# Substitutions in a minibinder against an acyltransferase-family protein

The binder covers a patch of helices and loops where nonpolar side chains lie among charged and polar ones. The patch belongs to a UDP N-acetylglucosamine O-acyltransferase C-terminal domain-containing protein from Bacteroidota, and the sequence shown may be just one domain. All structures and binding outcomes here are computational predictions, and none comes from an assay.

Target: MNLAGHITIDDYAILGGLTAVHQFVQIGRHVMVGGGSLVMKDVPHYVKAARNPLSYEGVNSIGLRRRGFTQEQINNIHEIYRYLFIKNSNISQGLKMVQAELPDTAEKDEIVQFIMASQRGIMKGYHSTIS

Starting 73-residue binder: SDYSEKEKARARRIIRILRRIQYIVLRIREAAERIVDALGGKAKLAQRLKRILRKIYMALMKIRAKYQEIADQ

Predicted structure:
Amino acid sequence: MNLAGHITIDDYAILGGLTAVHQFVQIGRHVMVGGGSLVMKDVPHYVKAARNPLSYEGVNSIGLRRRGFTQEQINNIHEIYRYLFIKNSNISQGLKMVQAELPDTAEKDEIVQFIMASQRGIMKGYHSTIS
Amino acid sequence: SDYSEKEKARARRIIRILRRIQYIVLRIREAAERIVDALGGKAKLAQRLKRILRKIYMALMKIRAKYQEIADQ
Repeated sequence: MNLAGHITIDDYAILGGLTAVHQFVQIGRHVMVGGGSLVMKDVPHYVKAARNPLSYEGVNSIGLRRRGFTQEQINNIHEIYRYLFIKNSNISQGLKMVQAELPDTAEKDEIVQFIMASQRGIMKGYHSTIS
Repeated sequence: SDYSEKEKARARRIIRILRRIQYIVLRIREAAERIVDALGGKAKLAQRLKRILRKIYMALMKIRAKYQEIADQ
């Protein structure tokens, strides 16, 4: 279901109070956005997002377990986001490596499709502390 | 089940081929992204290629989904 004003928020997404969402942003399934956030970029399926600028804070494991996802499914989602945000130089390389190296799952296909369709780009991964 | 074991096996083989094609699409997209990053807005052809690759990837997903339904029966 799309919100008025060209914003898309998908099934089971939870946005904390006082969250502002930029026009044309897409927010994926089972996303949890921390309260008081400013969402300027697309937030892919299954993640927790918080901080300013909005950043990847891990997989929404608690919400997923409540919705009947198995630990194996959740572990697979964690590995996908490790490839996309941590292991590879950028998301484009990460997409390629996820397709090549990680098991075919419905969740993988949904995440890849979301990223391929994104027009605003994807929110930031973890902040690097390496100086 | 609506499908024979022969039909399901064929569907699974087709899915593997489609996944290989999808990987190639993602490799080409990665290369196009490097060109866009290097040239910014002056990479109109690379930007157009990325849009085409997105459409191809999405079409392949639709075809895969149909064969997955067959394989799952």

Every substitution is in the binder. Each variant is built on, and compared with, the current lead, which at first is the starting design.

## p.Arg64Tyr

Q: Does p.Arg64Tyr reduce the binder's predicted affinity?

A: Yes, it reduces it. Arg64, on the binder's second helix, forms salt bridges with target Asp104 and Asp109. The variant has no reliable pose, so its contacts are unknown, but neutral tyrosine presumably cannot replace a positive charge beside these carboxylates.

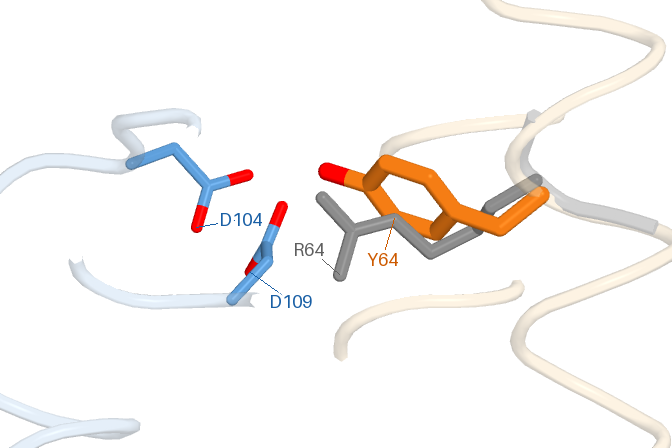
The p.Arg64Tyr variant is overlaid on the earlier pose, with the old side chain gray, the new one orange, and target Asp104 and Asp109 blue. Here and below, any dashes link polar atoms that lie close in one sampled model; the text counts only contacts that most of the models share.

## p.Leu26Tyr

Q: Should p.Leu26Tyr be avoided?

A: Yes, predicted binding drops. Leu26, on the binder's first helix, nestles against target Leu95, Lys96, Gln99 and Met116. With tyrosine, no dependable placement emerges. A larger ring tipped with a hydroxyl may not fit where leucine does.

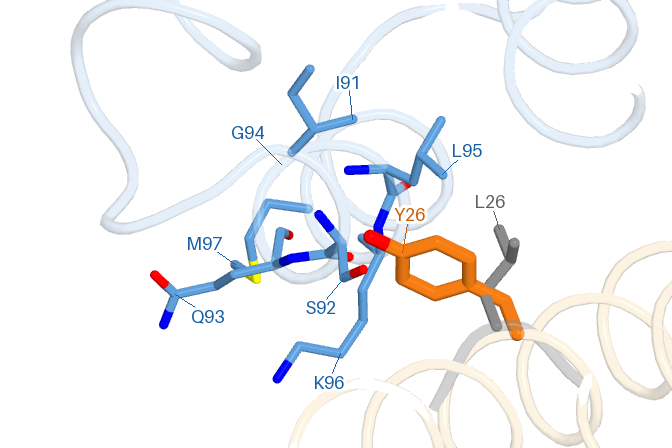
The p.Leu26Tyr variant is overlaid on the earlier pose near target Ser92, Leu95 and Lys96.

## p.Tyr57Lys

Q: Is p.Tyr57Lys predicted to enhance binding?

A: No, it reduces modelled binding. Tyr57, on the binder's second helix, rests against target Val112 and Met116. Lysine leaves the pose uncertain, plausibly because a flexible, charged chain covers these nonpolar residues less well than a ring.

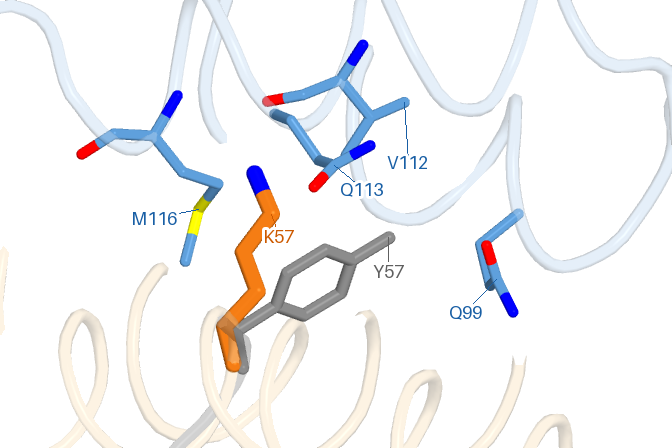
The p.Tyr57Lys variant is overlaid on the earlier pose beside target Gln99, Val112, Gln113 and Met116.

## p.Arg64Phe

Q: Would p.Arg64Phe be expected to bind better or worse than the current lead?

A: Worse. Like tyrosine, phenylalanine cannot form salt bridges with target Asp104 and Asp109, and the pose is again unresolved. The acidic site appears to suit a positive charge better than an aromatic ring, with or without a hydroxyl.

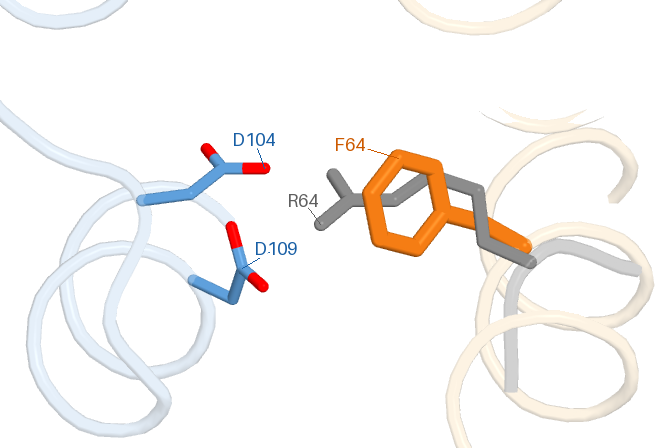
The p.Arg64Phe variant is overlaid on the earlier pose beside target Asp104 and Asp109.

## p.Glu30Asp

Q: Does p.Glu30Asp reduce predicted affinity?

A: Yes, it does. Glu30, on the binder's first helix, lies against target Ser92, Gln93 and Lys96 and forms a salt bridge with that lysine. Aspartate keeps the charge, yet yields no reliable pose. Being one methylene shorter, it may lack the necessary reach.

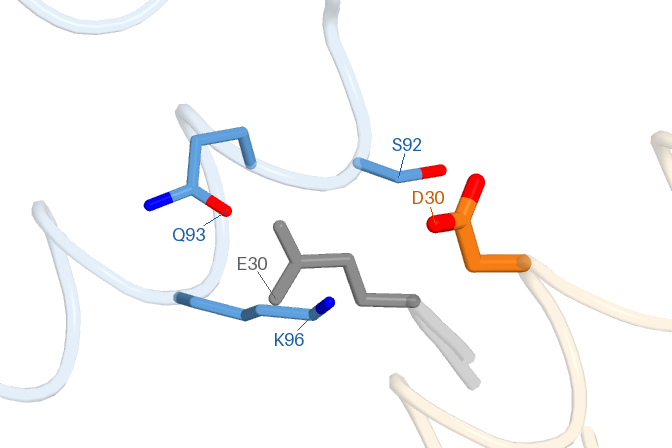
The p.Glu30Asp substitution is shown with target Ser92, Gln93 and Lys96.

## p.Gln47Leu and p.Arg64Lys

Q: Should p.Gln47Leu with p.Arg64Lys be avoided?

A: No, the pair boosts predicted binding and becomes the current lead. Binder position 47, on the second helix, makes no lasting target contact as either residue. Lys64 keeps the salt bridge to target Asp104 and leans against it, but gives up Asp109.

Elsewhere, binder Arg19 gains a hydrogen bond to the backbone of target Leu102. Binder Arg29 loses its hydrogen bond to target Ser92, and binder Glu30 leaves target Gln93. These mixed changes do not clearly explain the gain, and neither substitution can be credited alone.

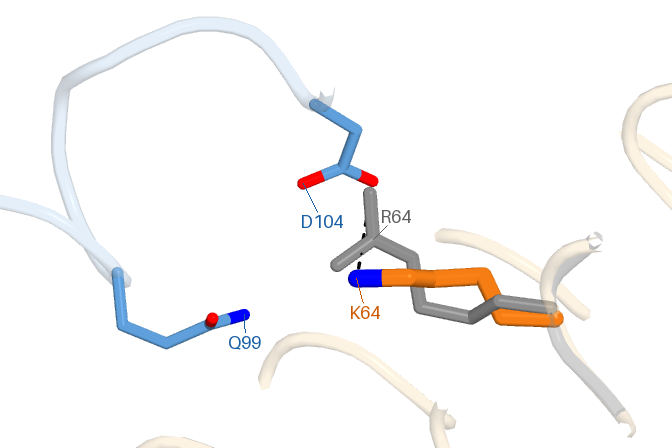
The p.Arg64Lys substitution is shown near target Gln99 and Asp104, with the old binder overlaid on the new pose.

## p.Arg54Leu

Q: Is p.Arg54Leu predicted to enhance binding?

A: Yes, it enhances modelled binding, and the variant takes over as the current lead. Both side chains, on the binder's second helix, sit against target Met116 and Ala117. Since the partners are unchanged, the likely benefit is chemical: leucine covers nonpolar surface without bringing a charge along.

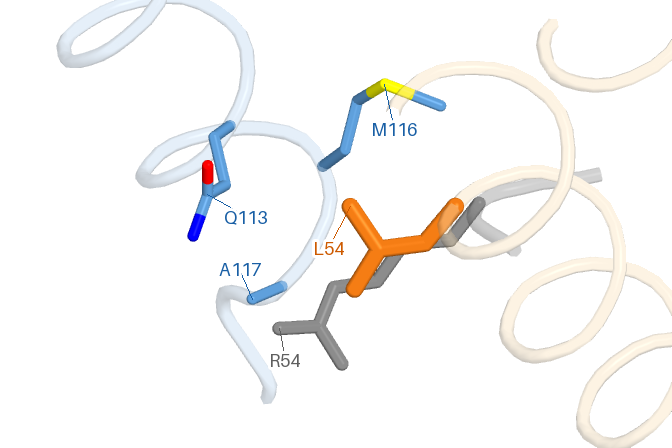
The p.Arg54Leu substitution is shown with target Gln113, Met116 and Ala117.

## p.Glu30Lys

Q: Would p.Glu30Lys be expected to bind better or worse than the current lead?

A: Much worse. Binder Glu30 touches target Ser92 and pairs with target Lys96, whereas the variant has no trustworthy pose. Reversing the charge probably turns attraction to Lys96 into repulsion.

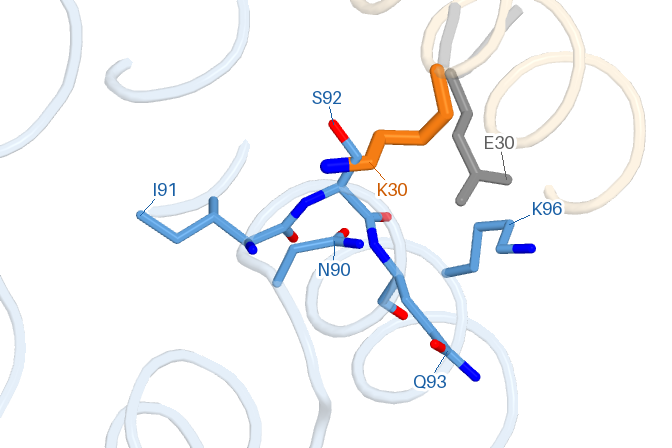
The p.Glu30Lys variant is overlaid on the earlier pose near target Ser92, Gln93 and Lys96.

## p.Glu30Leu and p.Lys64Ala

Q: Does p.Glu30Leu with p.Lys64Ala reduce predicted affinity?

A: Yes, sharply. The pair removes the charges that bridge binder Glu30 to target Lys96 and binder Lys64 to target Asp104, and no clear pose remains. Either loss could matter, and their shares cannot be separated.

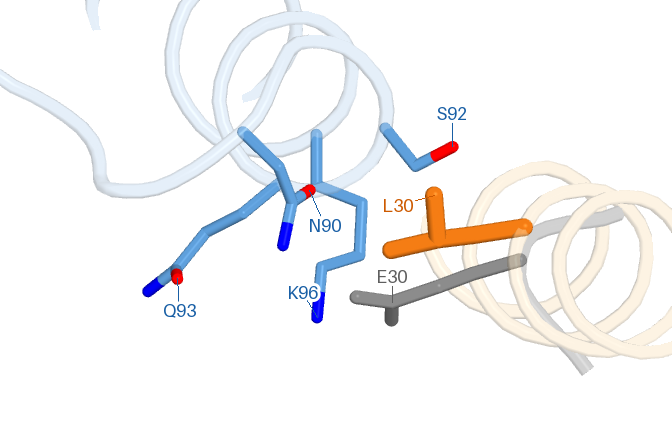
The variant carrying p.Glu30Leu is overlaid on the earlier pose near target Ser92, Gln93 and Lys96.

## p.Met61Thr

Q: Should p.Met61Thr be avoided?

A: No, it greatly boosts predicted binding and is carried into the current lead. On the binder's second helix, threonine touches target Asp109 just as methionine does. Binder Arg19 gains packing against target Asp104, and binder Tyr57 against target Gln113. A small polar side chain may suit this polar spot and let its neighbours settle closer, though the contacts only partly explain so large a gain.

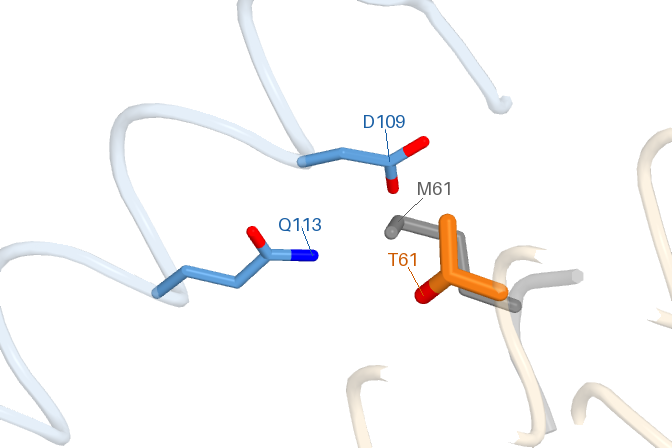
The p.Met61Thr substitution is shown with target Asp109 and Gln113.

## p.Tyr23Leu and p.Tyr57Met

Q: Is p.Tyr23Leu with p.Tyr57Met predicted to enhance binding?

A: No, modelled binding falls steeply. Tyr23, on the binder's first helix, lies over target Lys96 and Ala100. Binder Tyr57 by now hydrogen bonds to target Gln99 while covering Val112, Gln113 and Met116. The replacements have neither rings nor hydroxyls, and the pose becomes unreliable. Nonpolar character alone seems insufficient at one or both positions.

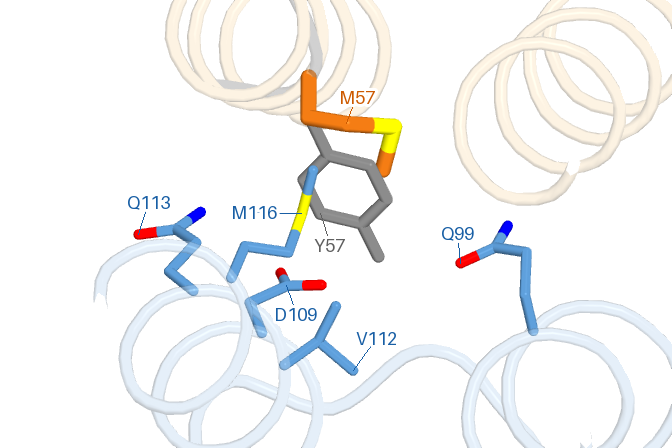
The variant carrying p.Tyr57Met is overlaid on the earlier pose near target Gln99, Val112, Gln113 and Met116.

## p.Lys64Arg

Q: Would p.Lys64Arg be expected to bind better or worse than the current lead?

A: Neither; it is about the same, so the lead keeps Lys64. Arginine retains the packing and salt bridge with target Asp104 and also reaches target Asp109. An added salt bridge need not help, perhaps because pairing charges costs them favorable contact with water.

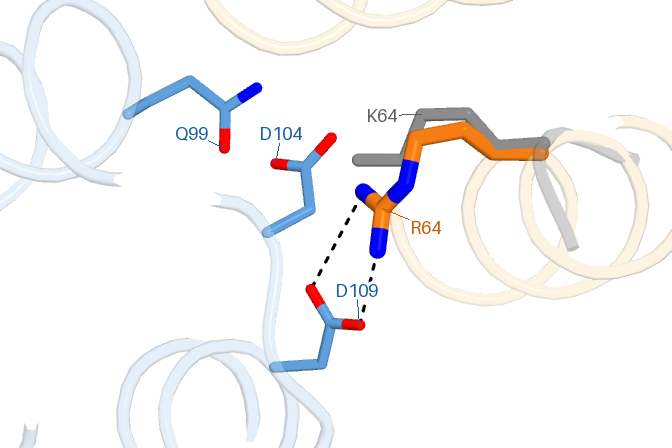
The p.Lys64Arg substitution is shown with target Gln99, Asp104 and Asp109.

## p.Arg29Phe and p.Lys64Arg

Q: Does p.Arg29Phe with p.Lys64Arg reduce predicted affinity?

A: No, it raises it, and both substitutions enter the current lead. Arg29, on the binder's first helix, hydrogen bonds to the backbone of target Ile115 and touches Met116. Phenylalanine keeps only the Met116 contact, while binder Arg64 again adds a bridge to target Asp109.

Because p.Lys64Arg alone is neutral on the same lead, the gain probably comes from Phe29. An aromatic face against methionine may be worth more than the lost hydrogen bond.

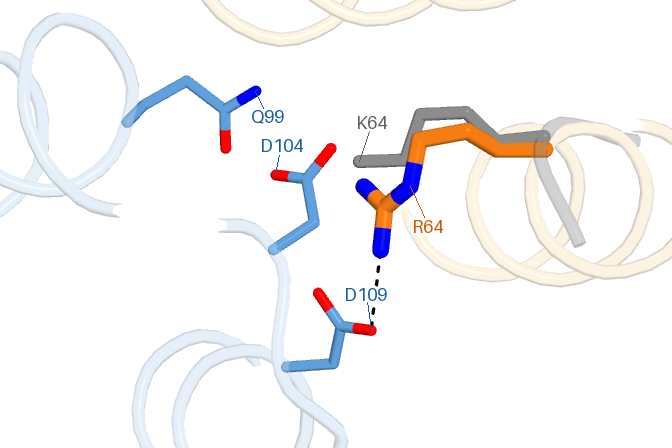
The p.Lys64Arg substitution in this paired variant is shown with target Gln99, Asp104 and Asp109.

## p.Glu33Ser and p.Leu54Asn

Q: Should p.Glu33Ser with p.Leu54Asn be avoided?

A: Yes, predicted binding drops a long way. Glu33, on the binder's first helix, only grazes target Ser92, and serine makes no persistent contact. Binder Leu54 covers target Gln113, Met116 and Ala117, but asparagine retains only Met116. Binder Tyr57 also loses touch with target Gln113. Poorer nonpolar coverage at position 54 is a plausible cause, although neither substitution is tested alone.

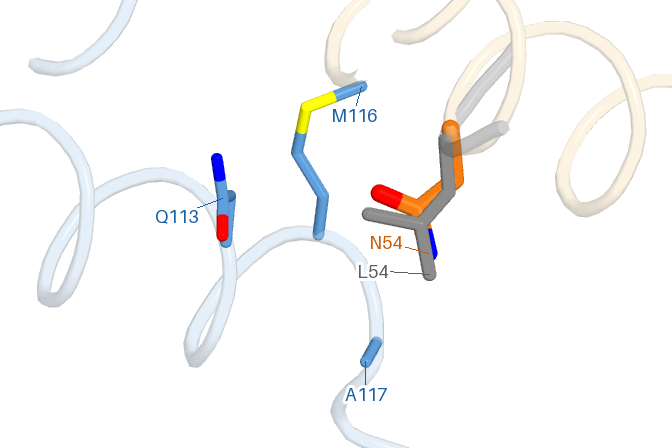
The p.Leu54Asn substitution is shown with target Gln113, Met116 and Ala117.

## p.Arg27Gln and p.Tyr57Leu

Q: Is p.Arg27Gln with p.Tyr57Leu predicted to enhance binding?

A: No, it greatly reduces modelled binding. Arg27, on the binder's first helix, lies against target Lys96. Binder Tyr57 spans target Gln99, Val112, Gln113 and Met116, with a hydrogen bond to Gln99 that a leucine side chain cannot make. The variant finds no dependable pose. This fits the other Tyr57 replacements, but the shorter Gln27 may contribute too.

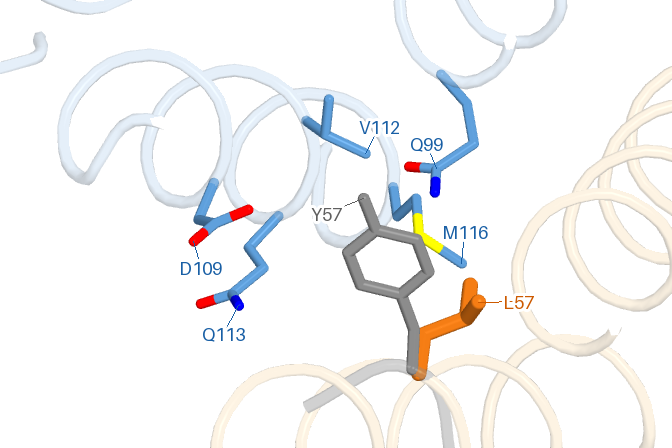
The variant carrying p.Tyr57Leu is overlaid on the earlier pose near target Gln99, Val112, Gln113 and Met116.

## p.Phe29Leu and p.Met58Ser

Q: Would p.Phe29Leu with p.Met58Ser be expected to bind better or worse than the current lead?

A: Far worse. Binder Phe29 rests on target Met116, and Met58, on the binder's second helix, meets target Gln113. Both replacements are smaller, and the pose is left in doubt. Lost packing is a reasonable inference, without singling out either position.

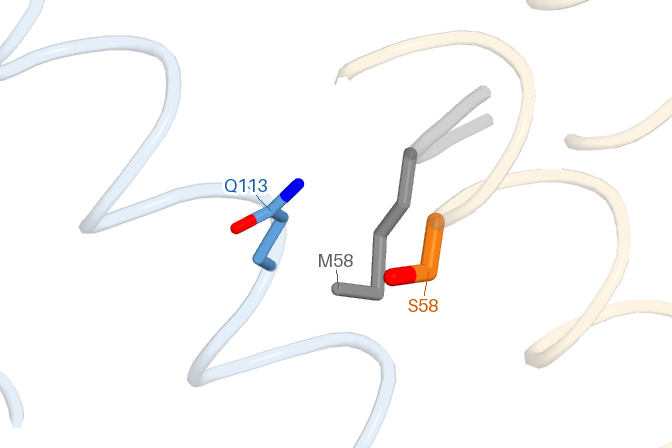
The p.Met58Ser substitution is shown with target Gln113.

## p.Glu33Asn

Q: Does p.Glu33Asn reduce predicted affinity?

A: No, it leaves it about as is, and the current lead keeps Glu33. Asparagine turns a glancing contact with target Ser92 into a hydrogen bond. At the interface edge, that bond may simply replace one with water.

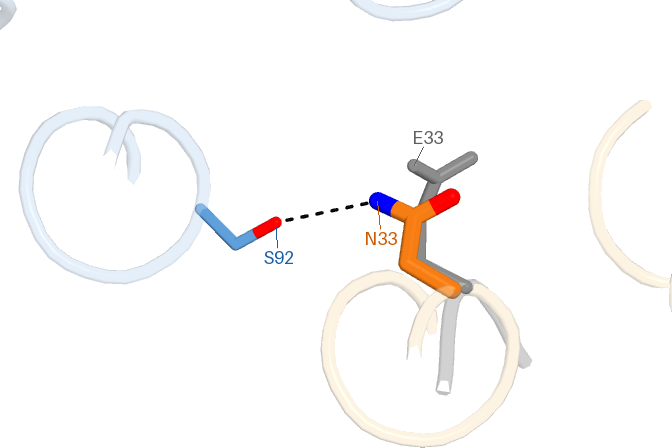
The p.Glu33Asn substitution is shown with target Ser92.

## The overall best design

The best design carries p.Arg29Phe, p.Gln47Leu, p.Arg54Leu and p.Met61Thr, with position 64 back to arginine. It is predicted to bind far better than the starting design, and its interface is modelled with confidence.

Final binder: SDYSEKEKARARRIIRILRRIQYIVLRIFEAAERIVDALGGKAKLALRLKRILLKIYMALTKIRAKYQEIADQ

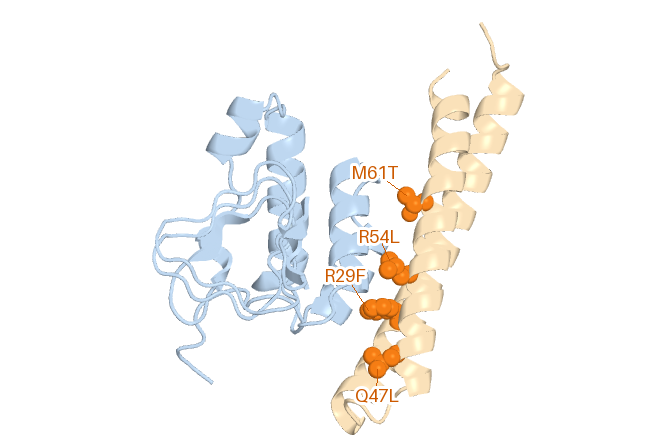
The whole final complex shows the target in pale blue and the binder in pale orange, with side chains that differ from the start as orange spheres.

## What this target wants from a binder

The predictions favor nonpolar coverage of target Met116 by binder Leu26, Phe29, Leu54 and Tyr57. Tyr57 also hydrogen bonds to target Gln99, and every variant replacing it fares worse. At binder position 61 they favor small, polar threonine, which in the final model touches target Asp109 and hydrogen bonds to Gln113.

Around this core, the predictions favor matched charges: glutamate at binder position 30 for target Lys96, and lysine or arginine at 64 for target Asp104. Binder Arg19, Gln22, Tyr23, Arg27 and Met58 add contacts, though none is tested alone. Position 33 accepts glutamate or asparagine.

The predictions argue against aromatic rings at binder position 64, tyrosine at 26, lysine at 57, and a shortened or reversed charge at 30. With less certainty, because the evidence comes from paired substitutions, they also disfavor asparagine at 54 and shrinking positions 29 and 58 together.